# Side-chain chemistry at a nanobody interface

The target was a cold-shock protein from Pseudonocardiaceae: MSTPPEQIPEHAAEQATVYRVADDGSVTVLRDDGLLVDADAAAVAEGGWRLLRPGQRVAVHRDGHGRVTAVRPPAG

The starting nanobody, numbered sequentially along its chain, was: DVQLVESGGGLVQPGGSLRLSCAASESSLSSSSMAWYRQGPGEQRELVAVIFTDGEIEYADSVKGRFTISRDNAKNMVYLLMSNLRPEDTAVYYCNRINPEPWGQGTQVTVSS

Modelled complex:
């Protein structure tokens, strides 16, 4: 008899969709709550993307100052 | 407290115009993309317009052709010119960086016959 793993709510992962990719390597994403968020090129690089394009699903991570630190592939 | 201050709202008849202003007291807006959002009674906050740092502009479909976002970097101001206003444009309007700082109080726009 196996117990399924407990699902832990993800409080840090902001689900979003890439809205615009800028020439300087930064991106703008549209969060599922309808707000735009910018992520600079360093945050994009943290996700290891070779080529990020509009319409792609992403997870946005922030530091303790609210600054976006990473744009990563969504969990799962 | 550093905050963005919205102004220029008011009561206007359908078909009227208003210009909203967005000011920041301590930080330059020129290095950030800026957006206007609005929230009507009982509604979710929705994006209205965005002006990116490279000058590109996007609008929500519902306001395209009626609203104009602009920026004056020398005055550290962002504006939203609203024309041909309709009752469904009634909302509190907020500006913010798209990596948002705390929300300001917003400015009320009421379009009423």
């Amino acid at each position: 008899m196996s117990t399924p793993p407990e699902q832990i709510p993800e409080h840090a992962a902001e689900q979003a969709t890439v809205y615009r990719v800028a020439d300087d390597g930064s991106v703008t994403v549209l969060r599922d709550d309808g707000l735009l968020v910018d992520a600079d090129a360093a945050a994009v690089a943290e996700g290891g993307w070779r080529l990020l394009r509009p319409g792609q699903r992403v997870a946005v991570h922030r530091d303790g100052h609210g600054r976006v630190t990473a744009v990563r592939p969504p969990a799962g | 407290d550093v905050q963005l201050v919205e102004s220029g709202g008011g009561l206007v008849q359908p078909g009227g115009s208003l210009r909203l202003s967005c000011a920041a007291s301590e930080s330059s807006l020129s290095s950030s993309s800026m957006a206007w959002y609005r929230q009507g009674p009982g509604e979710q906050r929705e994006l209205v317009a965005v002006i990116f740092t490279d000058g590109e502009i996007e609008y929500a479909d519902s306001v395209k052709g009626r609203f104009t976002i602009s920026r004056d970097n020398a005055k550290n101001m962002v504006y939203l010119l609203m024309s041909n206003l309709r009752p469904e444009d009634t909302a509190v309007y907020y500006c913010n960086r798209i990596n948002p700082e705390p929300w300001g109080q917003g400015t009320q726009v009421t379009v009423s016959s």

All structures and binding outcomes here were computed predictions, with no experiments behind them.

## CDR2 and CDR3 against the target's strands

Step 1 put tyrosine in place of the binder's Phe52 and lysine in place of Ile98. The consequence was greatly weakened predicted binding. Phe52, in CDR2, had packed against target Tyr19, Arg20 and Thr28, and Ile98, in CDR3, against Thr28, Leu36 and Asp38. With both nonpolar side chains made more polar, no reliable pose emerged.

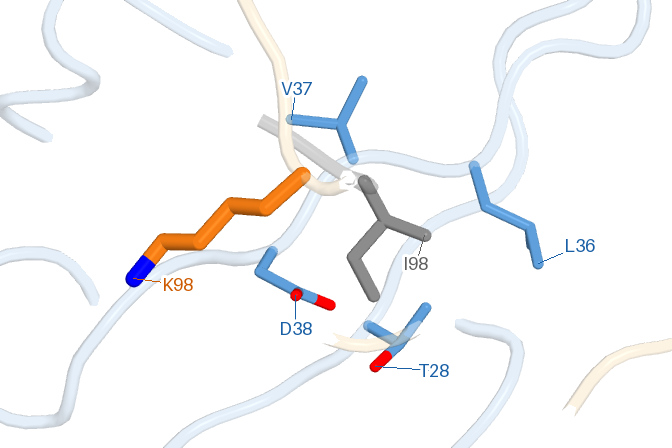
Lysine in place of Ile98 near target Thr28, Leu36 and Asp38, with the old side chain gray, the new one orange and target residues blue. These views use one predicted model apiece and draw its polar contacts as dashes; the text follows the consensus of the predictions, so the two can differ.

When step 2 introduced methionine in place of Glu58 in CDR2, we saw tighter predicted binding. Glutamate had packed on target Tyr19, whereas methionine also reached Arg20. A flexible, uncharged chain probably suited the ring and the arginine's hydrocarbon stem better. This became the working design.

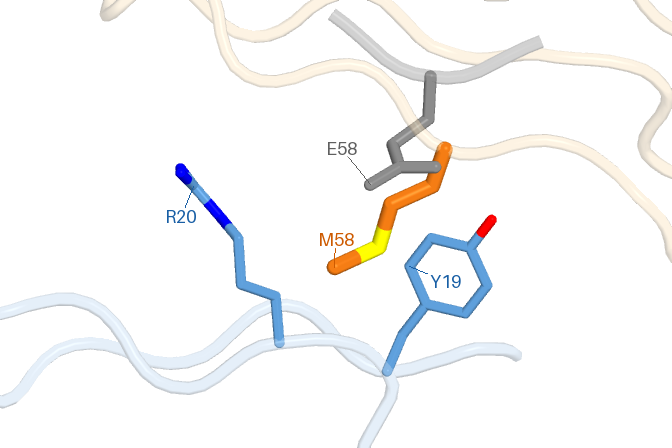
Methionine in place of Glu58, with target Tyr19 and Arg20.

Step 3 assessed serine in place of Phe52, and predicted binding was far weaker than that of the working design. The complex could not be modelled with confidence. This single edit suggested that the ring's broad contact with target Tyr19, Arg20 and Thr28 was more than a small polar residue could supply.

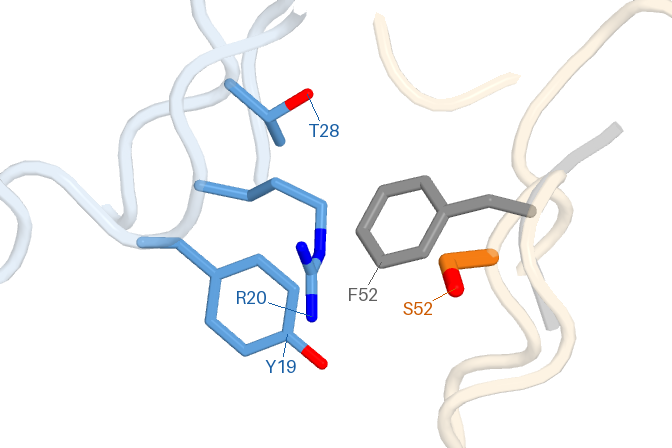
Serine in place of Phe52, with target Tyr19, Arg20 and Thr28.

Step 4 changed CDR2 with leucine in place of Val50 and lysine in place of Glu56. A severe impairment of predicted binding followed. Val50 had rested against target Tyr19 and Leu36, while Glu56 had formed a salt bridge with Arg20. Crowding by leucine or charge repulsion from lysine could explain why no dependable pose remained.

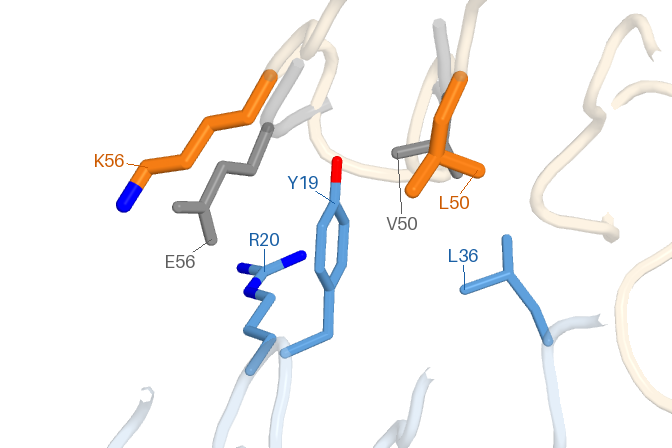
Leucine in place of Val50 and lysine in place of Glu56, with target Tyr19, Arg20 and Leu36.

## Around target Leu36 and Asp38

In step 5, valine in place of Ala35 and lysine in place of Ile98 weakened predicted binding. Valine, in CDR1, packed on target Leu36, which alanine had only grazed. Lysine kept isoleucine's contact with Leu36, hydrogen-bonded to Thr28 and formed a salt bridge with Asp38. These attractive contacts did not explain the loss, though partly burying a charge may have cost more than it returned.

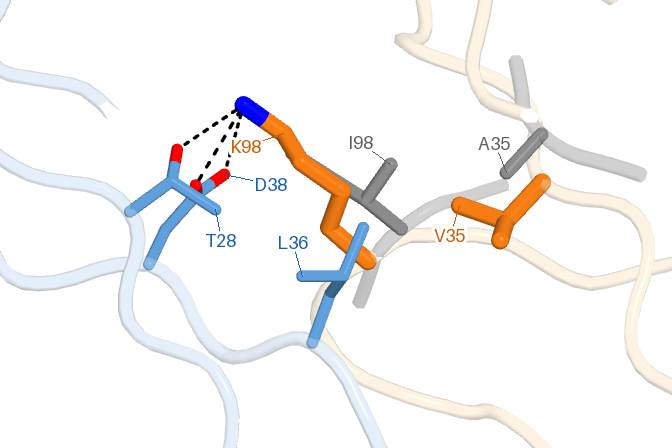
Lysine in place of Ile98 and valine in place of Ala35, with target Thr28, Leu36 and Asp38.

Introduced in step 6, threonine in place of Asn99 in CDR3 was roughly neutral for predicted binding. Both residues hydrogen-bonded to the backbone of target Asp38, so one small polar residue apparently stood in for another. The working design kept asparagine.

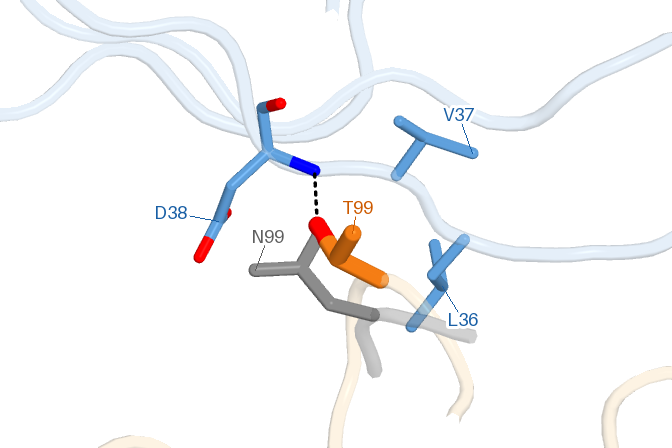
Threonine in place of Asn99, with target Leu36, Val37 and Asp38.

## The face formed by target Tyr19, Arg20 and Thr28

Step 7 put isoleucine in place of Val50 and leucine in place of Phe52, with much weaker predicted binding as the consequence. No trustworthy pose was found. Both edits preserved hydrophobicity but altered the shapes that had met target Tyr19, suggesting that a greasy side chain alone was not enough.

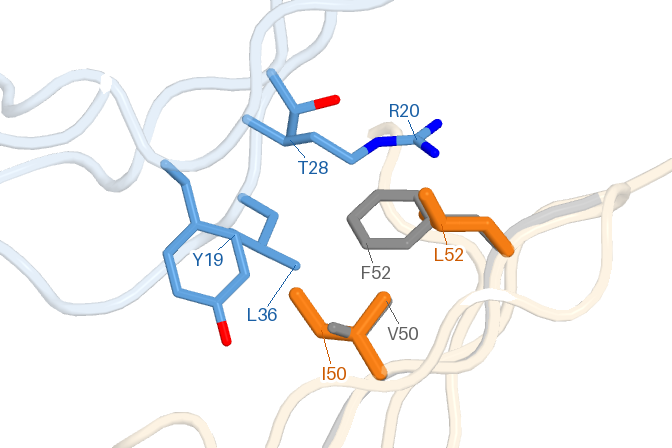
Leucine in place of Phe52 and isoleucine in place of Val50, overlaid on the earlier pose with target Tyr19, Arg20, Thr28 and Leu36.

With proline in place of Ala35 and aspartate in place of Phe52 in step 8, we saw far looser predicted binding. The binder's placement became uncertain. Aspartate might have paired with target Arg20, but it gave up the ring's packing, and proline may have disturbed the binder's strand beside target Leu36.

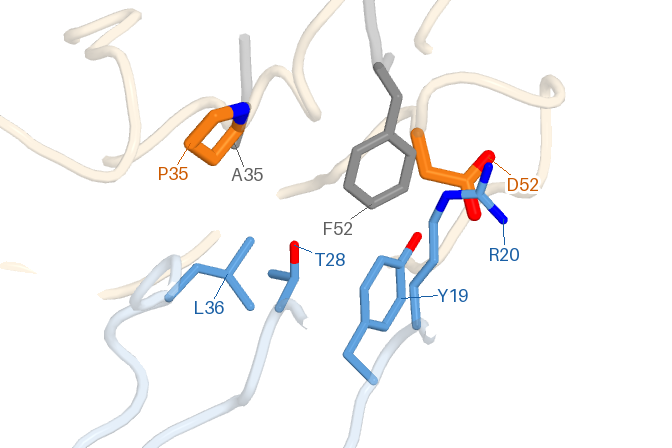
Aspartate in place of Phe52 and proline in place of Ala35, with target Tyr19, Arg20, Thr28 and Leu36.

The variant assessed in step 9 had phenylalanine in place of Asp54 and glutamine in place of Ile98, and its predicted binding fell far below the working design's. It gave no credible pose. The edits removed CDR2's Asp54 salt bridge to target Arg20 and made the residue facing Leu36 polar; either could have been responsible.

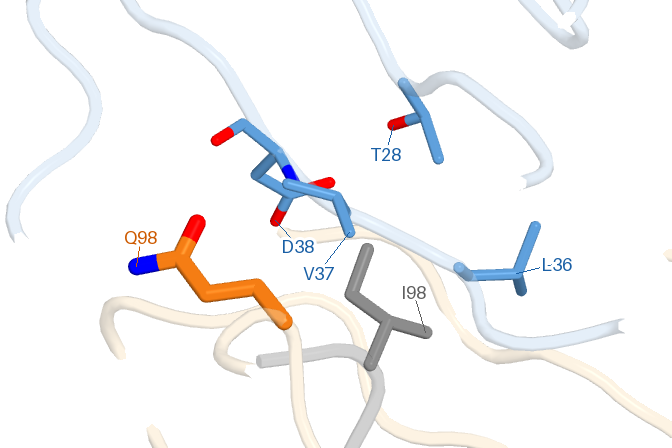
Glutamine in place of Ile98, with target Thr28, Leu36, Val37 and Asp38.

Step 10 changed the binder with leucine in place of Asp54 and proline in place of Glu56. What followed was an impairment of predicted binding. Both acids had formed salt bridges with target Arg20. Now leucine made no lasting contact and proline merely packed on the arginine, which probably fared better with a charged partner.

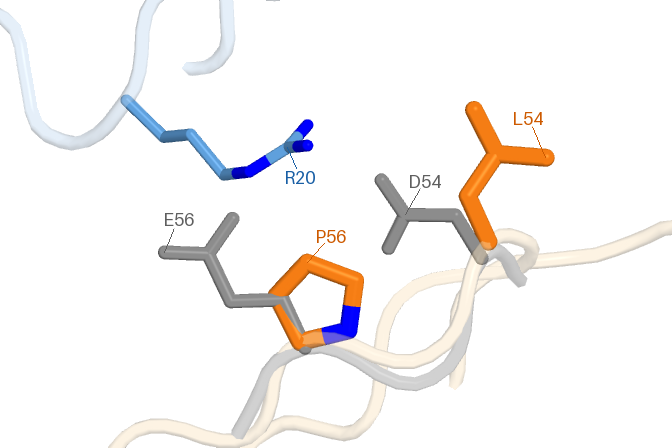
Proline in place of Glu56 and leucine in place of Asp54, with target Arg20.

In step 11, histidine in place of Phe52 and tryptophan in place of Asp54 sharply weakened predicted binding. The model settled on no convincing arrangement. Histidine offered target Tyr19 and Thr28 a smaller, more polar ring, while tryptophan traded a charge partner of Arg20 for bulk. Their effects could not be separated.

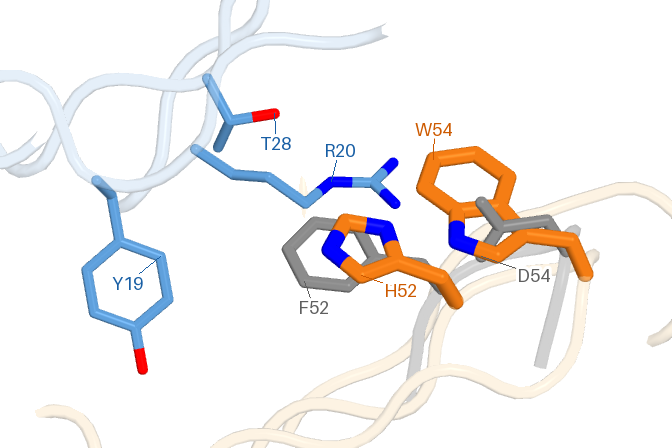
Histidine in place of Phe52 and tryptophan in place of Asp54, overlaid on the earlier pose with target Tyr19, Arg20 and Thr28.

Introduced together in step 12, leucine in place of Phe52 and aspartate in place of Glu56 were a major setback for predicted binding. The pose was again unreliable. Aspartate kept the charge facing target Arg20, though with less reach. The missing ring, shared with step 7, was the likelier cause.

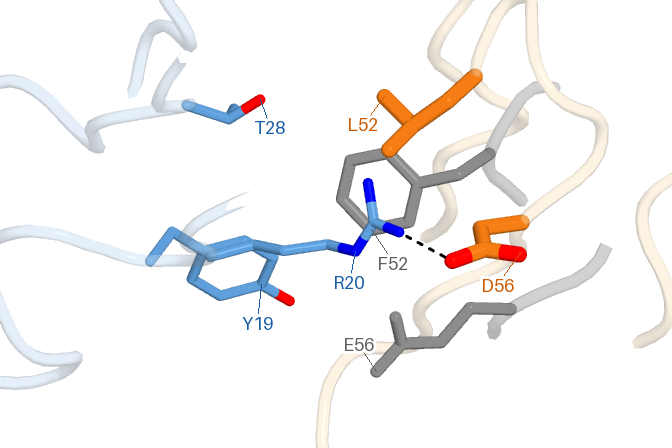
Leucine in place of Phe52 and aspartate in place of Glu56, with target Tyr19, Arg20 and Thr28.

## The CDR loops and the target's strand edge

Step 13 put serine in place of both Thr53 and Asn99, and the consequence was strengthened predicted binding. Position 53, in CDR2, had no persistent target contact before or after. Ser99 retained the hydrogen bond to the backbone of target Asp38 and added a backbone-to-backbone bond with Leu36. The smaller residue may have let CDR3 settle against the strand, though neither edit was tested alone. Both entered the working design.

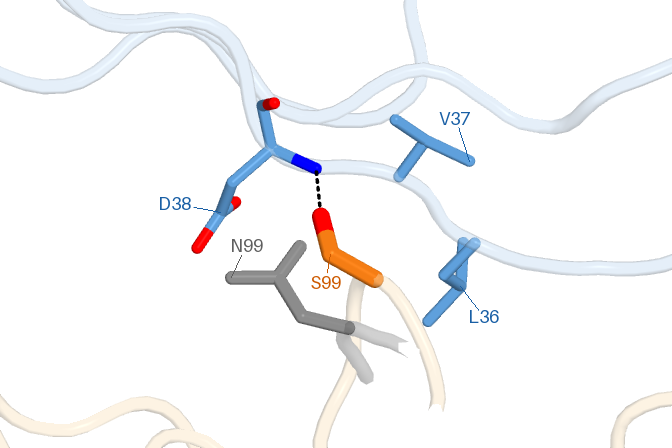
Serine in place of Asn99, with target Leu36, Val37 and Asp38.

When step 14 introduced threonine in place of Phe52 and valine in place of Met58, we saw much looser predicted binding. No pose could be assigned with confidence. Both original residues had lain against target Tyr19 and Arg20, and their short, branched replacements probably could not cover that surface.

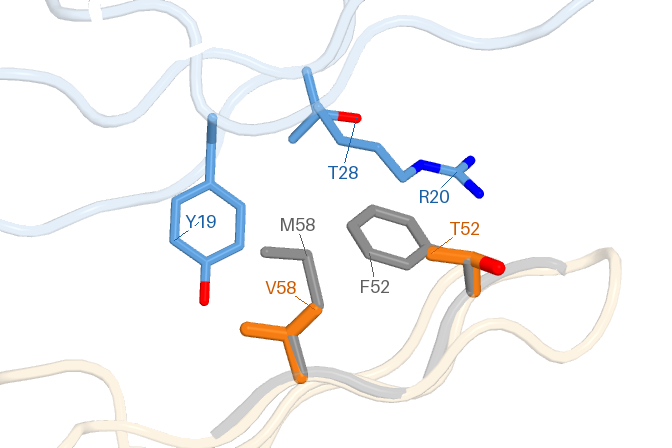
Valine in place of Met58 and threonine in place of Phe52, overlaid on the earlier pose with target Tyr19, Arg20 and Thr28.

Step 15 assessed valine in place of Ile98 with histidine in place of Pro100, and predicted binding was stronger than the working design's. Valine kept the packing on target Leu36 and Asp38 and added Val37. Histidine lost proline's contact with target Leu35, but the binder's unedited Glu101 gained salt bridges with target Arg31 and Arg62. CDR3 had apparently rearranged, perhaps freed by losing the rigid proline. Both edits were carried forward.

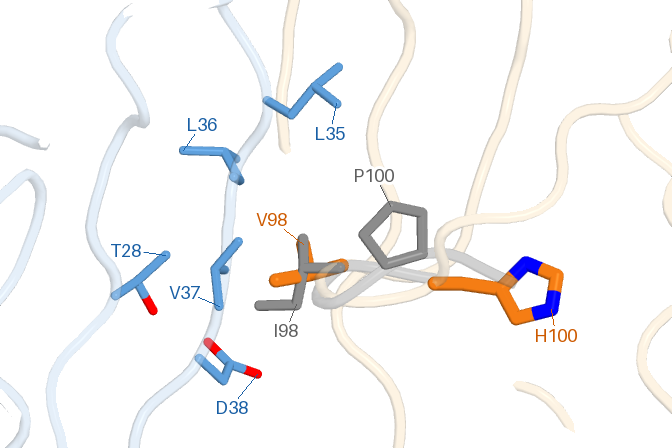
Valine in place of Ile98 and histidine in place of Pro100, with target Leu35, Leu36, Val37 and Asp38.

Step 16 changed the binder with tyrosine in place of Phe52 and proline in place of Glu101. Impaired predicted binding followed. Tyrosine still packed on target Arg20 and Thr28 but lost Tyr19. Proline only brushed target Leu35 and gave up the salt bridges to Arg31 and Arg62, which may have outweighed relief from the like charge of target Glu14. The binder's Val50 and Trp103 also lost their packing on Tyr19 and Leu35, respectively.

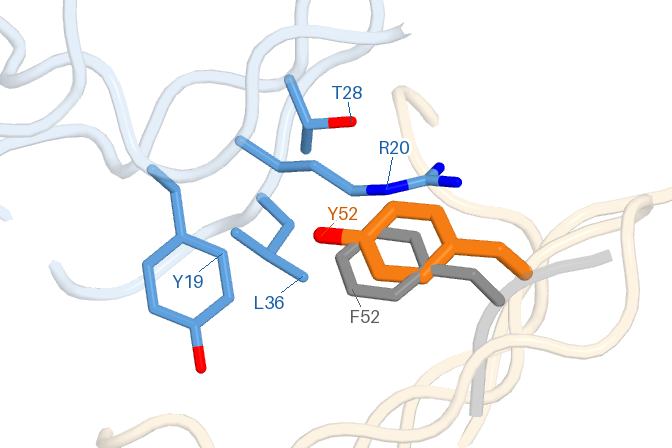
Tyrosine in place of Phe52, with target Tyr19, Arg20, Thr28 and Leu36.

In step 17, valine in place of Leu29 and threonine in place of Ser31 left predicted binding essentially unchanged. Neither CDR1 position touched the target consistently, before or after, which probably explained the indifference. The edits were not kept.

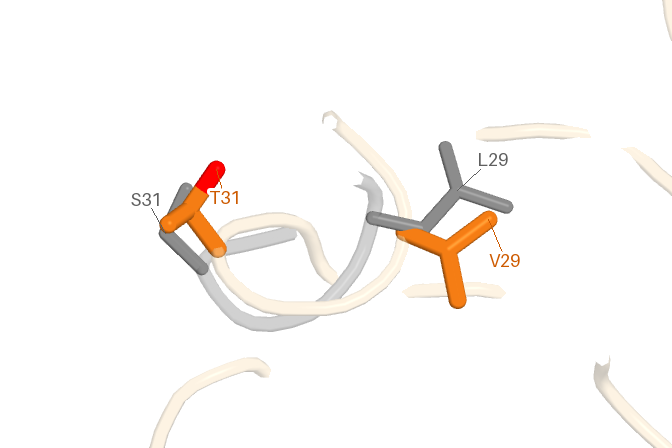
Valine in place of Leu29 and threonine in place of Ser31, with no target residue close enough to draw.

## What the target wanted from a binder

The best design came from step 15 and carried Ser53, Met58, Val98, Ser99 and His100. Its predicted binding was far better than the starting nanobody's, although its interface was modelled with only moderate confidence.

Its sequence was: DVQLVESGGGLVQPGGSLRLSCAASESSLSSSSMAWYRQGPGEQRELVAVIFSDGEIMYADSVKGRFTISRDNAKNMVYLLMSNLRPEDTAVYYCNRVSHEPWGQGTQVTVSS

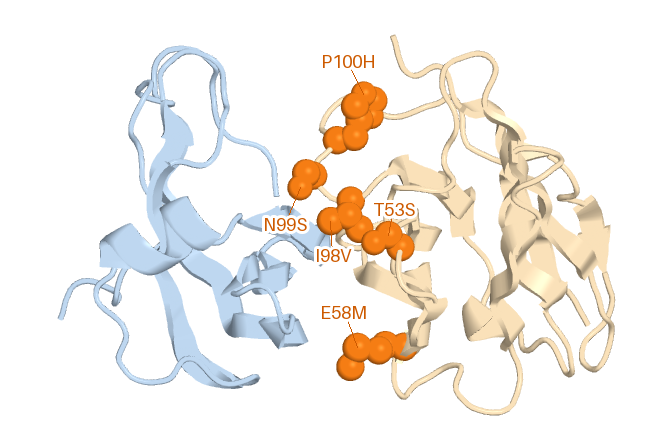
The whole complex, with the target pale blue, the binder pale orange and side chains that differ from the start as orange spheres.

On the target's Tyr19, Arg20 and Thr28 face, the predictions favored phenylalanine at binder position 52, flanked by valine at 50 and methionine at 58, with acids at 54 and 56 to meet Arg20. Along the target strand from Leu36 to Asp38, they favored a compact hydrophobic residue at 98 and serine at 99 for backbone hydrogen bonding. Glu101, alongside His100, supplied the charge for target Arg31 and Arg62. The binder's framework residues Tyr37, Leu47 and Trp103, never edited, packed around target Leu35 and Leu36.

The predictions argued most clearly against replacing Phe52. They also disfavored larger residues at 50, polar or charged residues at 98, and loss of the acids facing the target's arginines, though these lessons came from paired edits and were less certain.